The binder covers an exposed β-strand, and the loop that follows it, on a helix-turn-helix transcriptional regulator from Bacteroidota. This surface offers backbone hydrogen bonds, charged side chains and a hydrophobic patch.

Target sequence: MKPILAVLSDGVQSEDLFVAKEVRLPFFSNEFHFHEECQLVHIVKSSGKRIIGDLVDYFESGELIFLGSNIPHVWHNTQEQTNGDEPEPYAHSLSIYFNPSKLLLHLSAFGNVRKIESFLNKAQRGVELKGRSRDMVVKLMYQILQQEGLQKIITLLDILNIMSSSDTEYDLLASINYINYYQYNDSKRMDQVFKYIFDNFREDISLNTIADVANMNTFAFCRFFKARTQKSFTQFVNETRIGYACKLLGHKETSITDIAYECGFNNVSNFNRFFKVIKKVSPREYRNQILS

Starting binder, a 90-residue miniprotein: SIFEEVKKDIDYLKDFLEKNPDVSGWIEIILVFGNGITIWLRLKRDKKDKDSFILIVTVKDPDGEKRELTLENKFDEPVDFDKIEEFLNS

Predicted structure:
Amino acid sequence: MKPILAVLSDGVQSEDLFVAKEVRLPFFSNEFHFHEECQLVHIVKSSGKRIIGDLVDYFESGELIFLGSNIPHVWHNTQEQTNGDEPEPYAHSLSIYFNPSKLLLHLSAFGNVRKIESFLNKAQRGVELKGRSRDMVVKLMYQILQQEGLQKIITLLDILNIMSSSDTEYDLLASINYINYYQYNDSKRMDQVFKYIFDNFREDISLNTIADVANMNTFAFCRFFKARTQKSFTQFVNETRIGYACKLLGHKETSITDIAYECGFNNVSNFNRFFKVIKKVSPREYRNQILS
Amino acid sequence: SIFEEVKKDIDYLKDFLEKNPDVSGWIEIILVFGNGITIWLRLKRDKKDKDSFILIVTVKDPDGEKRELTLENKFDEPVDFDKIEEFLNS
């Protein structure tokens, strides 16, 4: 099954290093998603199915999960049948969100952060805390909700220290071969897309073809490409073709008609129109300028 | 900002109630910021008008003082976020 591109949450870019959230709902209804912030999640009351990276399994009340940046996740349960007009919440969770790069930058000013960095690297697979380590961190999560000022920061650091300790009890969730596809593949995905365009722009490239290269459906690809390049796919390909045409125009013996077809345009009229839009002069005028 | 986080969570809770008409109780998100501000966001479908909901925003300042804003809204109308922002900044 093709992985679903999760909507990137804006996350909290608060003035503070972190934000804690307590959620009380009849059931969780979030879409499968990812975000830049790390998230420590305690499920106070709920049960159902979860997806964390490539892991699909069940969850129950009491679990404590730490998610690294951009790991896709969702907890999903069914609405509990009520016995009256005011049912108790069945989806109750505590979360702490923080930006790991911002946190590490601040902490590195005070000392060695290698253990925390090592833990954050493990968190690329998701970390489920267990045993006494889980119990200690859960207790601290409740405390941070009620604390003020510097004490909150001290408690956050205590949580990080416990999680990054060599004797911490935990399981890794996503499979041993799991690579954080969305973080790594966004860069690699664009490289593959650009390489394909530059190798093939002289031929027709269908949206289906380039979307398949990106491992996306066509709608997702168009949004992704526009977000990353600030251009539509068609515009980018035409600009690439015109750039190549400019190189060929430096050779005075090649006809403008032949150049248009060599660059991948289906007719000279479109070539002349796009060339003038992009270069602000006709192909003939451009050739005269560079050969003079 | 605190307002942008509050707005996002109010929109989430509103959408949750709208998509789940059988939910009749209070739903809630509590936001705890490092600067000491705590915000409760509580929504409930109005028992007397199923096309409407009640939103309660409670703010606890770092000094422990609480203040509260109650809004009644129809699901098909936009939430008055200007009023909420003014309340948060008051």

The binder's first strand pairs with target A20, E22 and R24, while its first helix lies across target K21, L25, P26 and F27. The structures and binding effects described here, however plausible, are computed and have not been measured.

## Candidate 1: K8->E

The binder with K8->E should bind about as avidly as the starting design, which remains the current lead. Helix residue K8 sits near the like charge of target K21. Glutamate removes that apparent repulsion but only grazes target V7, L8 and S9, with no salt bridge to show for the reversal.

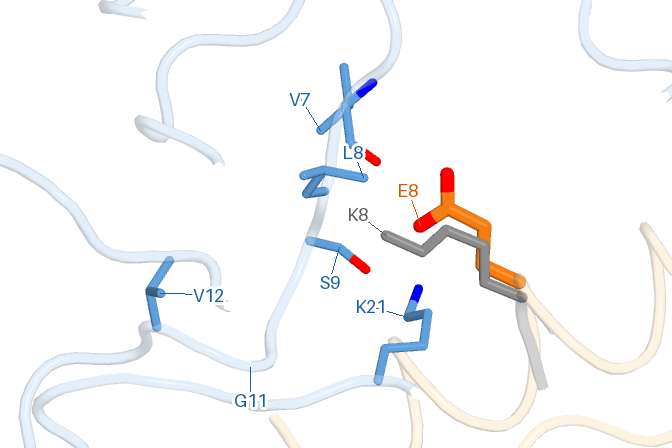
K8->E near target V7, L8, S9 and K21, with the old side chain gray, the new one orange and target residues blue. Only one of the repeated predictions is pictured each time, with dashes for its possible hydrogen bonds; the description keeps to bonds found in a majority of the models.

## Candidate 2: D11->L + Y12->F

Against the current lead, D11->L + Y12->F has the advantage in predicted binding, and both substitutions are kept. Helix position 11 makes no lasting target contact either way. At 12, removing the hydroxyl gives up a hydrogen bond to target N30 but leaves the ring against L25, while binder N35 settles against target D16. The hydrogen bond looks dispensable, though neither substitution can be credited alone.

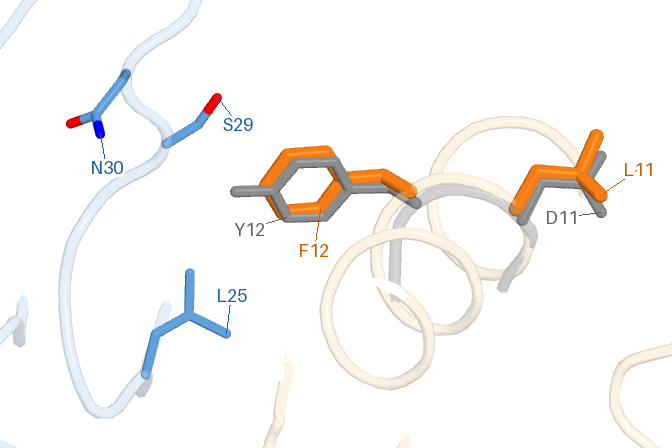
D11->L + Y12->F, with target L25, S29 and N30.

## Candidate 3: I29->N + F33->L

In the model, I29->N + F33->L seems highly unfavorable to binding, and no reliable complex emerges. In the current lead, these strand residues rest against target V23 and V19, respectively. A polar amide and a smaller side chain may cover those valines poorly, but their effects are not separated.

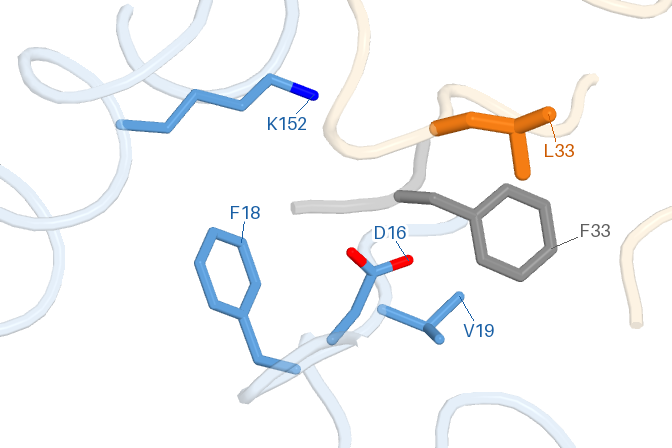
F33->L, with target D16, F18, V19 and K152.

## Candidate 4: E5->T + F33->L

With E5->T + F33->L, the binder is predicted to hold the target more loosely. Helix residue E5 trades its salt bridge with target K21 for a threonine hydrogen bond to the G11 backbone. L33 retains phenylalanine's contact with target V19 and its backbone hydrogen bond to K152, but binder I29 loses target V23. The missing charge pair is a plausible cost, although leucine may contribute.

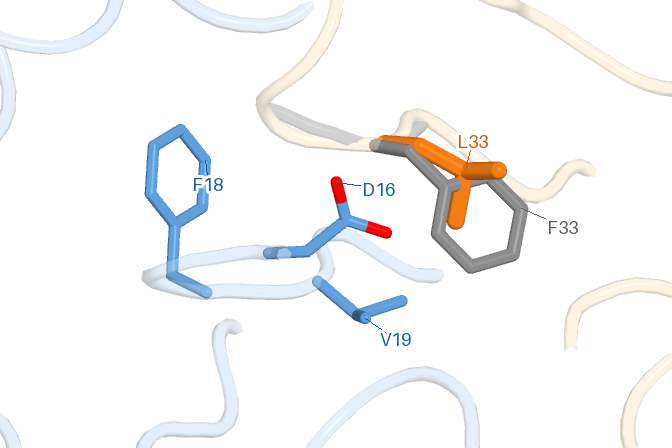
F33->L, with target D16, F18 and V19.

## Candidate 5: F12->I + K44->I

Here F12->I + K44->I sharply lowers predicted binding, leaving the binder's placement uncertain. The pair removes the helix's aromatic ring from target L25 and the second-strand charge that pairs with target E86. Isoleucine reproduces neither feature, and either loss could matter.

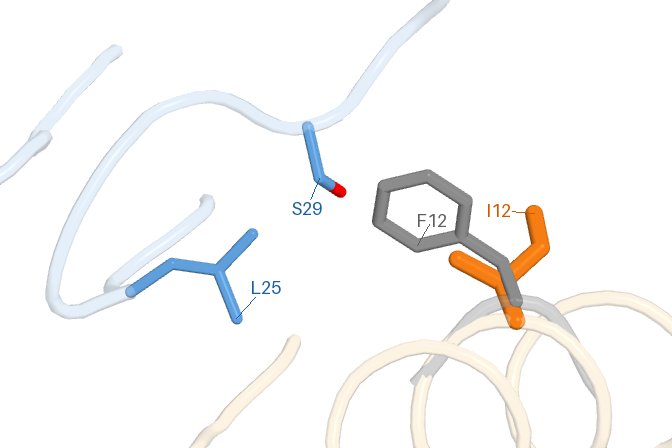
F12->I, with target L25 and S29.

## Candidate 6: F12->V

The binder with F12->V should bind less avidly than the current lead, and it too lacks a dependable docking position. This time position 12 changes alone. Valine, like isoleucine, is β-branched and shorter than phenylalanine, so it probably covers target L25 less well and suits the helix less.

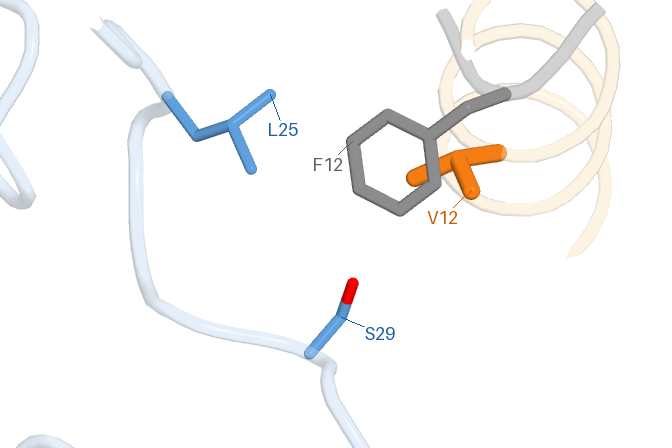
F12->V, with target L25 and S29.

## Candidate 7: L31->Y

Between L31->Y and the current lead, predicted binding favors the lead. Strand residue L31 lies against target K21, whose long side chain offers a hydrocarbon surface. Tyrosine may be too bulky here, though the variant yields no trustworthy arrangement in which to check.

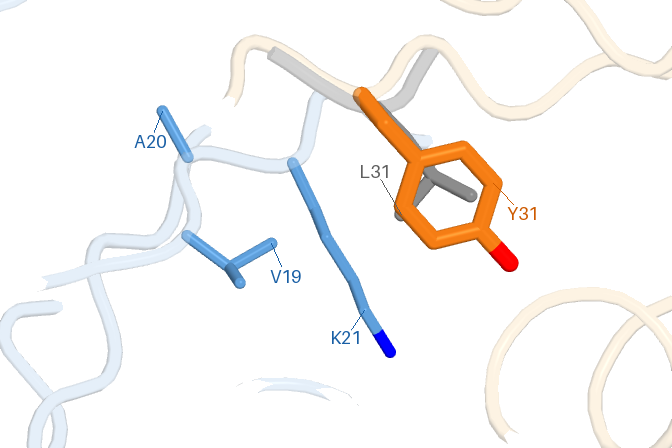
L31->Y, with target V19, A20 and K21.

## Candidate 8: V32->S

V32->S appears favorable to predicted binding and joins the current lead. Strand residue V32 touches target A20, L145 and K152. Serine gives up that packing, preserves the backbone hydrogen bond with A20 and adds a hydrogen bond to K152, which may compensate. Binder K8 also shifts away from target K21 toward V7.

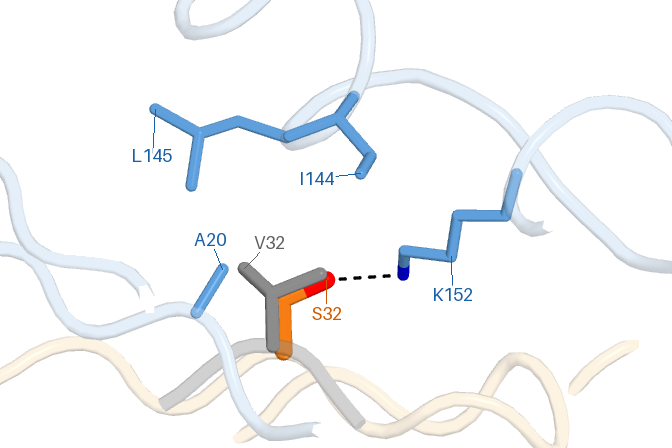
V32->S, with target A20, I144, L145 and K152.

## Candidate 9: S32->I

With S32->I, the binder is expected to bind much as before, so serine stays. Isoleucine loses the hydrogen bond to target K152 but nestles against A20 and L145, with the backbone pairing intact. Polar and nonpolar contacts seem interchangeable here; they do not explain why valine fares worse.

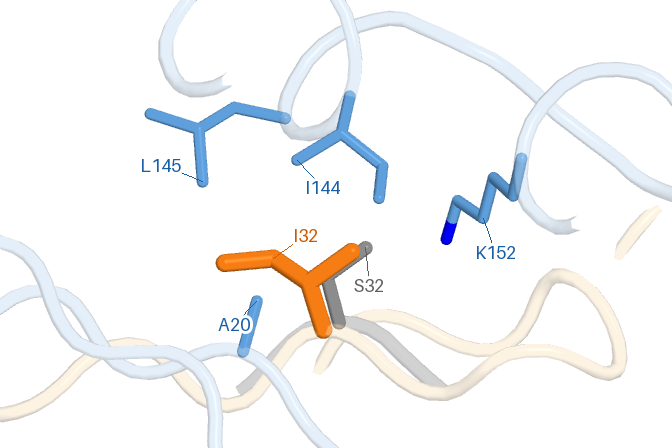
S32->I, with target A20, I144, L145 and K152.

## Candidate 10: F16->Y + S32->V

Here F16->Y + S32->V greatly lowers predicted binding, and no convincing complex forms. Helix residue F16 sits against target L25, P26 and F27. Restoring V32 removes serine's hydrogen bond, but the otherwise identical candidate 2 docks with valine. That implicates tyrosine, whose hydroxyl may crowd the target loop.

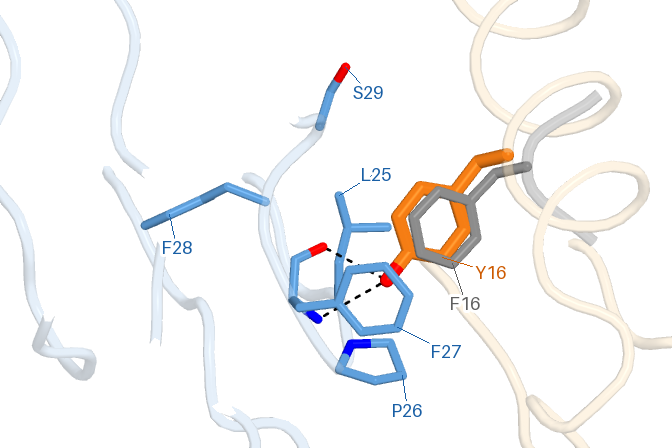
F16->Y, with target L25, P26, F27, F28 and S29.

## Candidate 11: F16->Q + S24->P

The binder with F16->Q + S24->P should bind more avidly and becomes the current lead. Glutamine stays against target F27 and hydrogen-bonds to its backbone, as a flexible amide can. In the binder's loop, P24 meets target P87, where serine had no persistent contact. Binder N20 also reaches target P26, and binder G34 extends the backbone pairing to target F18. Either substitution, or both, could supply the gain.

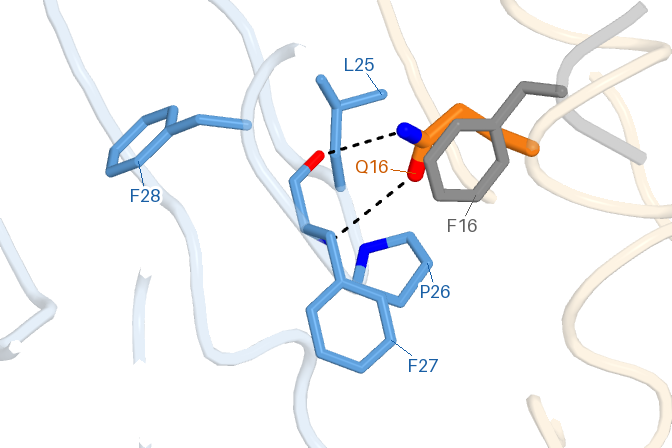
F16->Q, with target L25, P26, F27 and F28.

## Candidate 12: K60->Y

Set against K60->Y, the current lead has a large advantage in predicted binding. On the binder's third strand, K60 forms a salt bridge with target E148; uncharged tyrosine finds no stable partner. Binder G34 also loses its pairing with target F18. New contacts from binder Q16 and I27 to target P26 and P89, respectively, apparently cannot compensate.

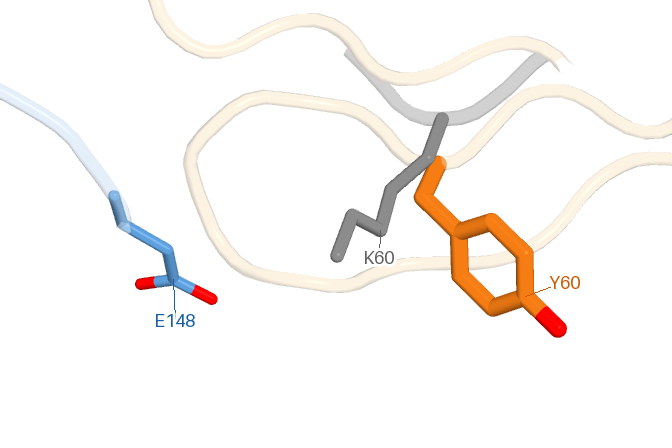
K60->Y, with target E148.

## Candidate 13: L13->F + G36->V

L13->F + G36->V seems strongly unfavorable to predicted binding, with no well-defined complex. Helix residue L13 only brushes target L25, and second-strand G36 scarcely reaches target K152. Such faint contacts explain little; added bulk at either position might disturb the binder's own fold.

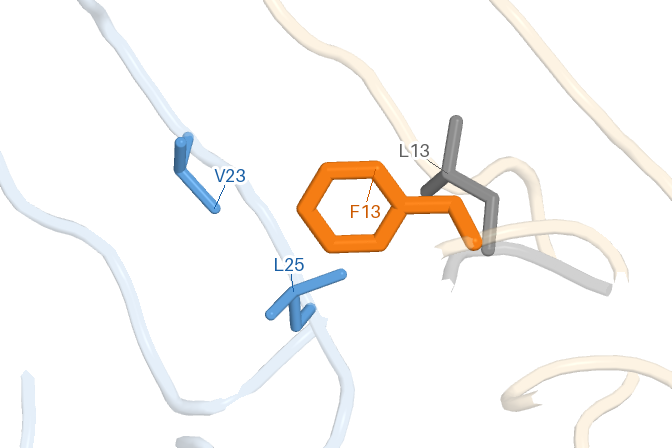
L13->F, with target V23 and L25.

## Candidate 14: I27->F

With I27->F, the binder is predicted to bind far more tightly, and the substitution is kept. At the start of the binder's first strand, isoleucine touches target L25 and P26. Phenylalanine retains both and reaches P89 too. Aromatic faces stack well against proline rings, so bridging these target loops probably explains the gain, despite binder S32 losing side-chain contact with target A20.

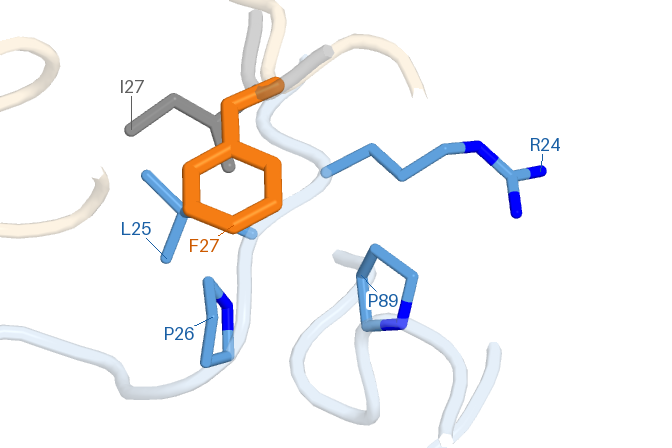
I27->F, with target R24, L25, P26 and P89.

## Candidate 15: Q16->F + G34->A

Here Q16->F + G34->A steeply lowers predicted binding, and the binding mode becomes uncertain. Phenylalanine cannot make glutamine's hydrogen bond to the target F27 backbone. Alanine may restrict the binder loop where G34 pairs with target F18. Earlier designs dock with F16, which casts suspicion on alanine without isolating it.

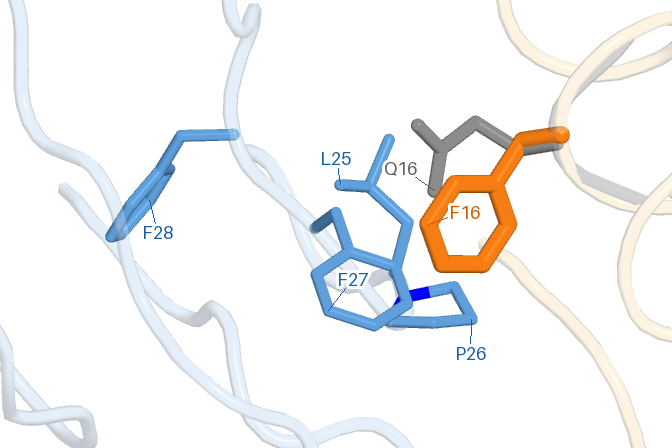
Q16->F laid onto the earlier design's pose, with target L25, P26, F27 and F28.

## What the target asks of a binder

The best design is candidate 14, carrying D11->L + Y12->F + F16->Q + S24->P + I27->F + V32->S. Its interface is modelled with confidence, and its predicted binding far exceeds that of the starting design.

Final binder: SIFEEVKKDILFLKDQLEKNPDVPGWFEIILSFGNGITIWLRLKRDKKDKDSFILIVTVKDPDGEKRELTLENKFDEPVDFDKIEEFLNS

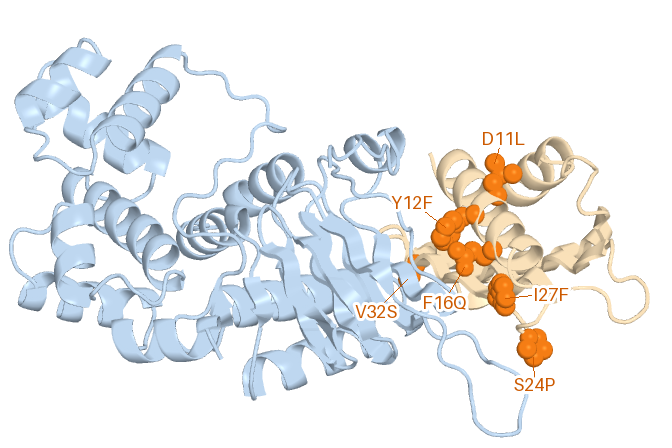
The whole final complex, with the target pale blue, the binder pale orange and side chains that differ from the start as orange spheres.

The predictions favor a strand whose backbone at binder positions 28, 30, 32 and 34 pairs with target R24, E22, A20 and F18. Along it, they favor hydrophobic I29, L31 and F33, with serine or isoleucine at 32.

Around target L25, P26 and P89, phenylalanines at binder positions 12 and 27 are preferred, the latter with the clearest individual support. Binder Q16 and P24, supported as a pair, engage target F27 and P87. Complementary charges complete the modelled interface: binder E5 and D9 meet target K21, and binder K60 meets target E148.

The predictions discourage a small β-branched residue at binder position 12 and tyrosine at 16, 31 or 60. On the weaker evidence of paired substitutions, they also discourage a polar residue at 29, a smaller one at 33, loss of charge at 5 or 44, and added bulk at 13, 34 or 36.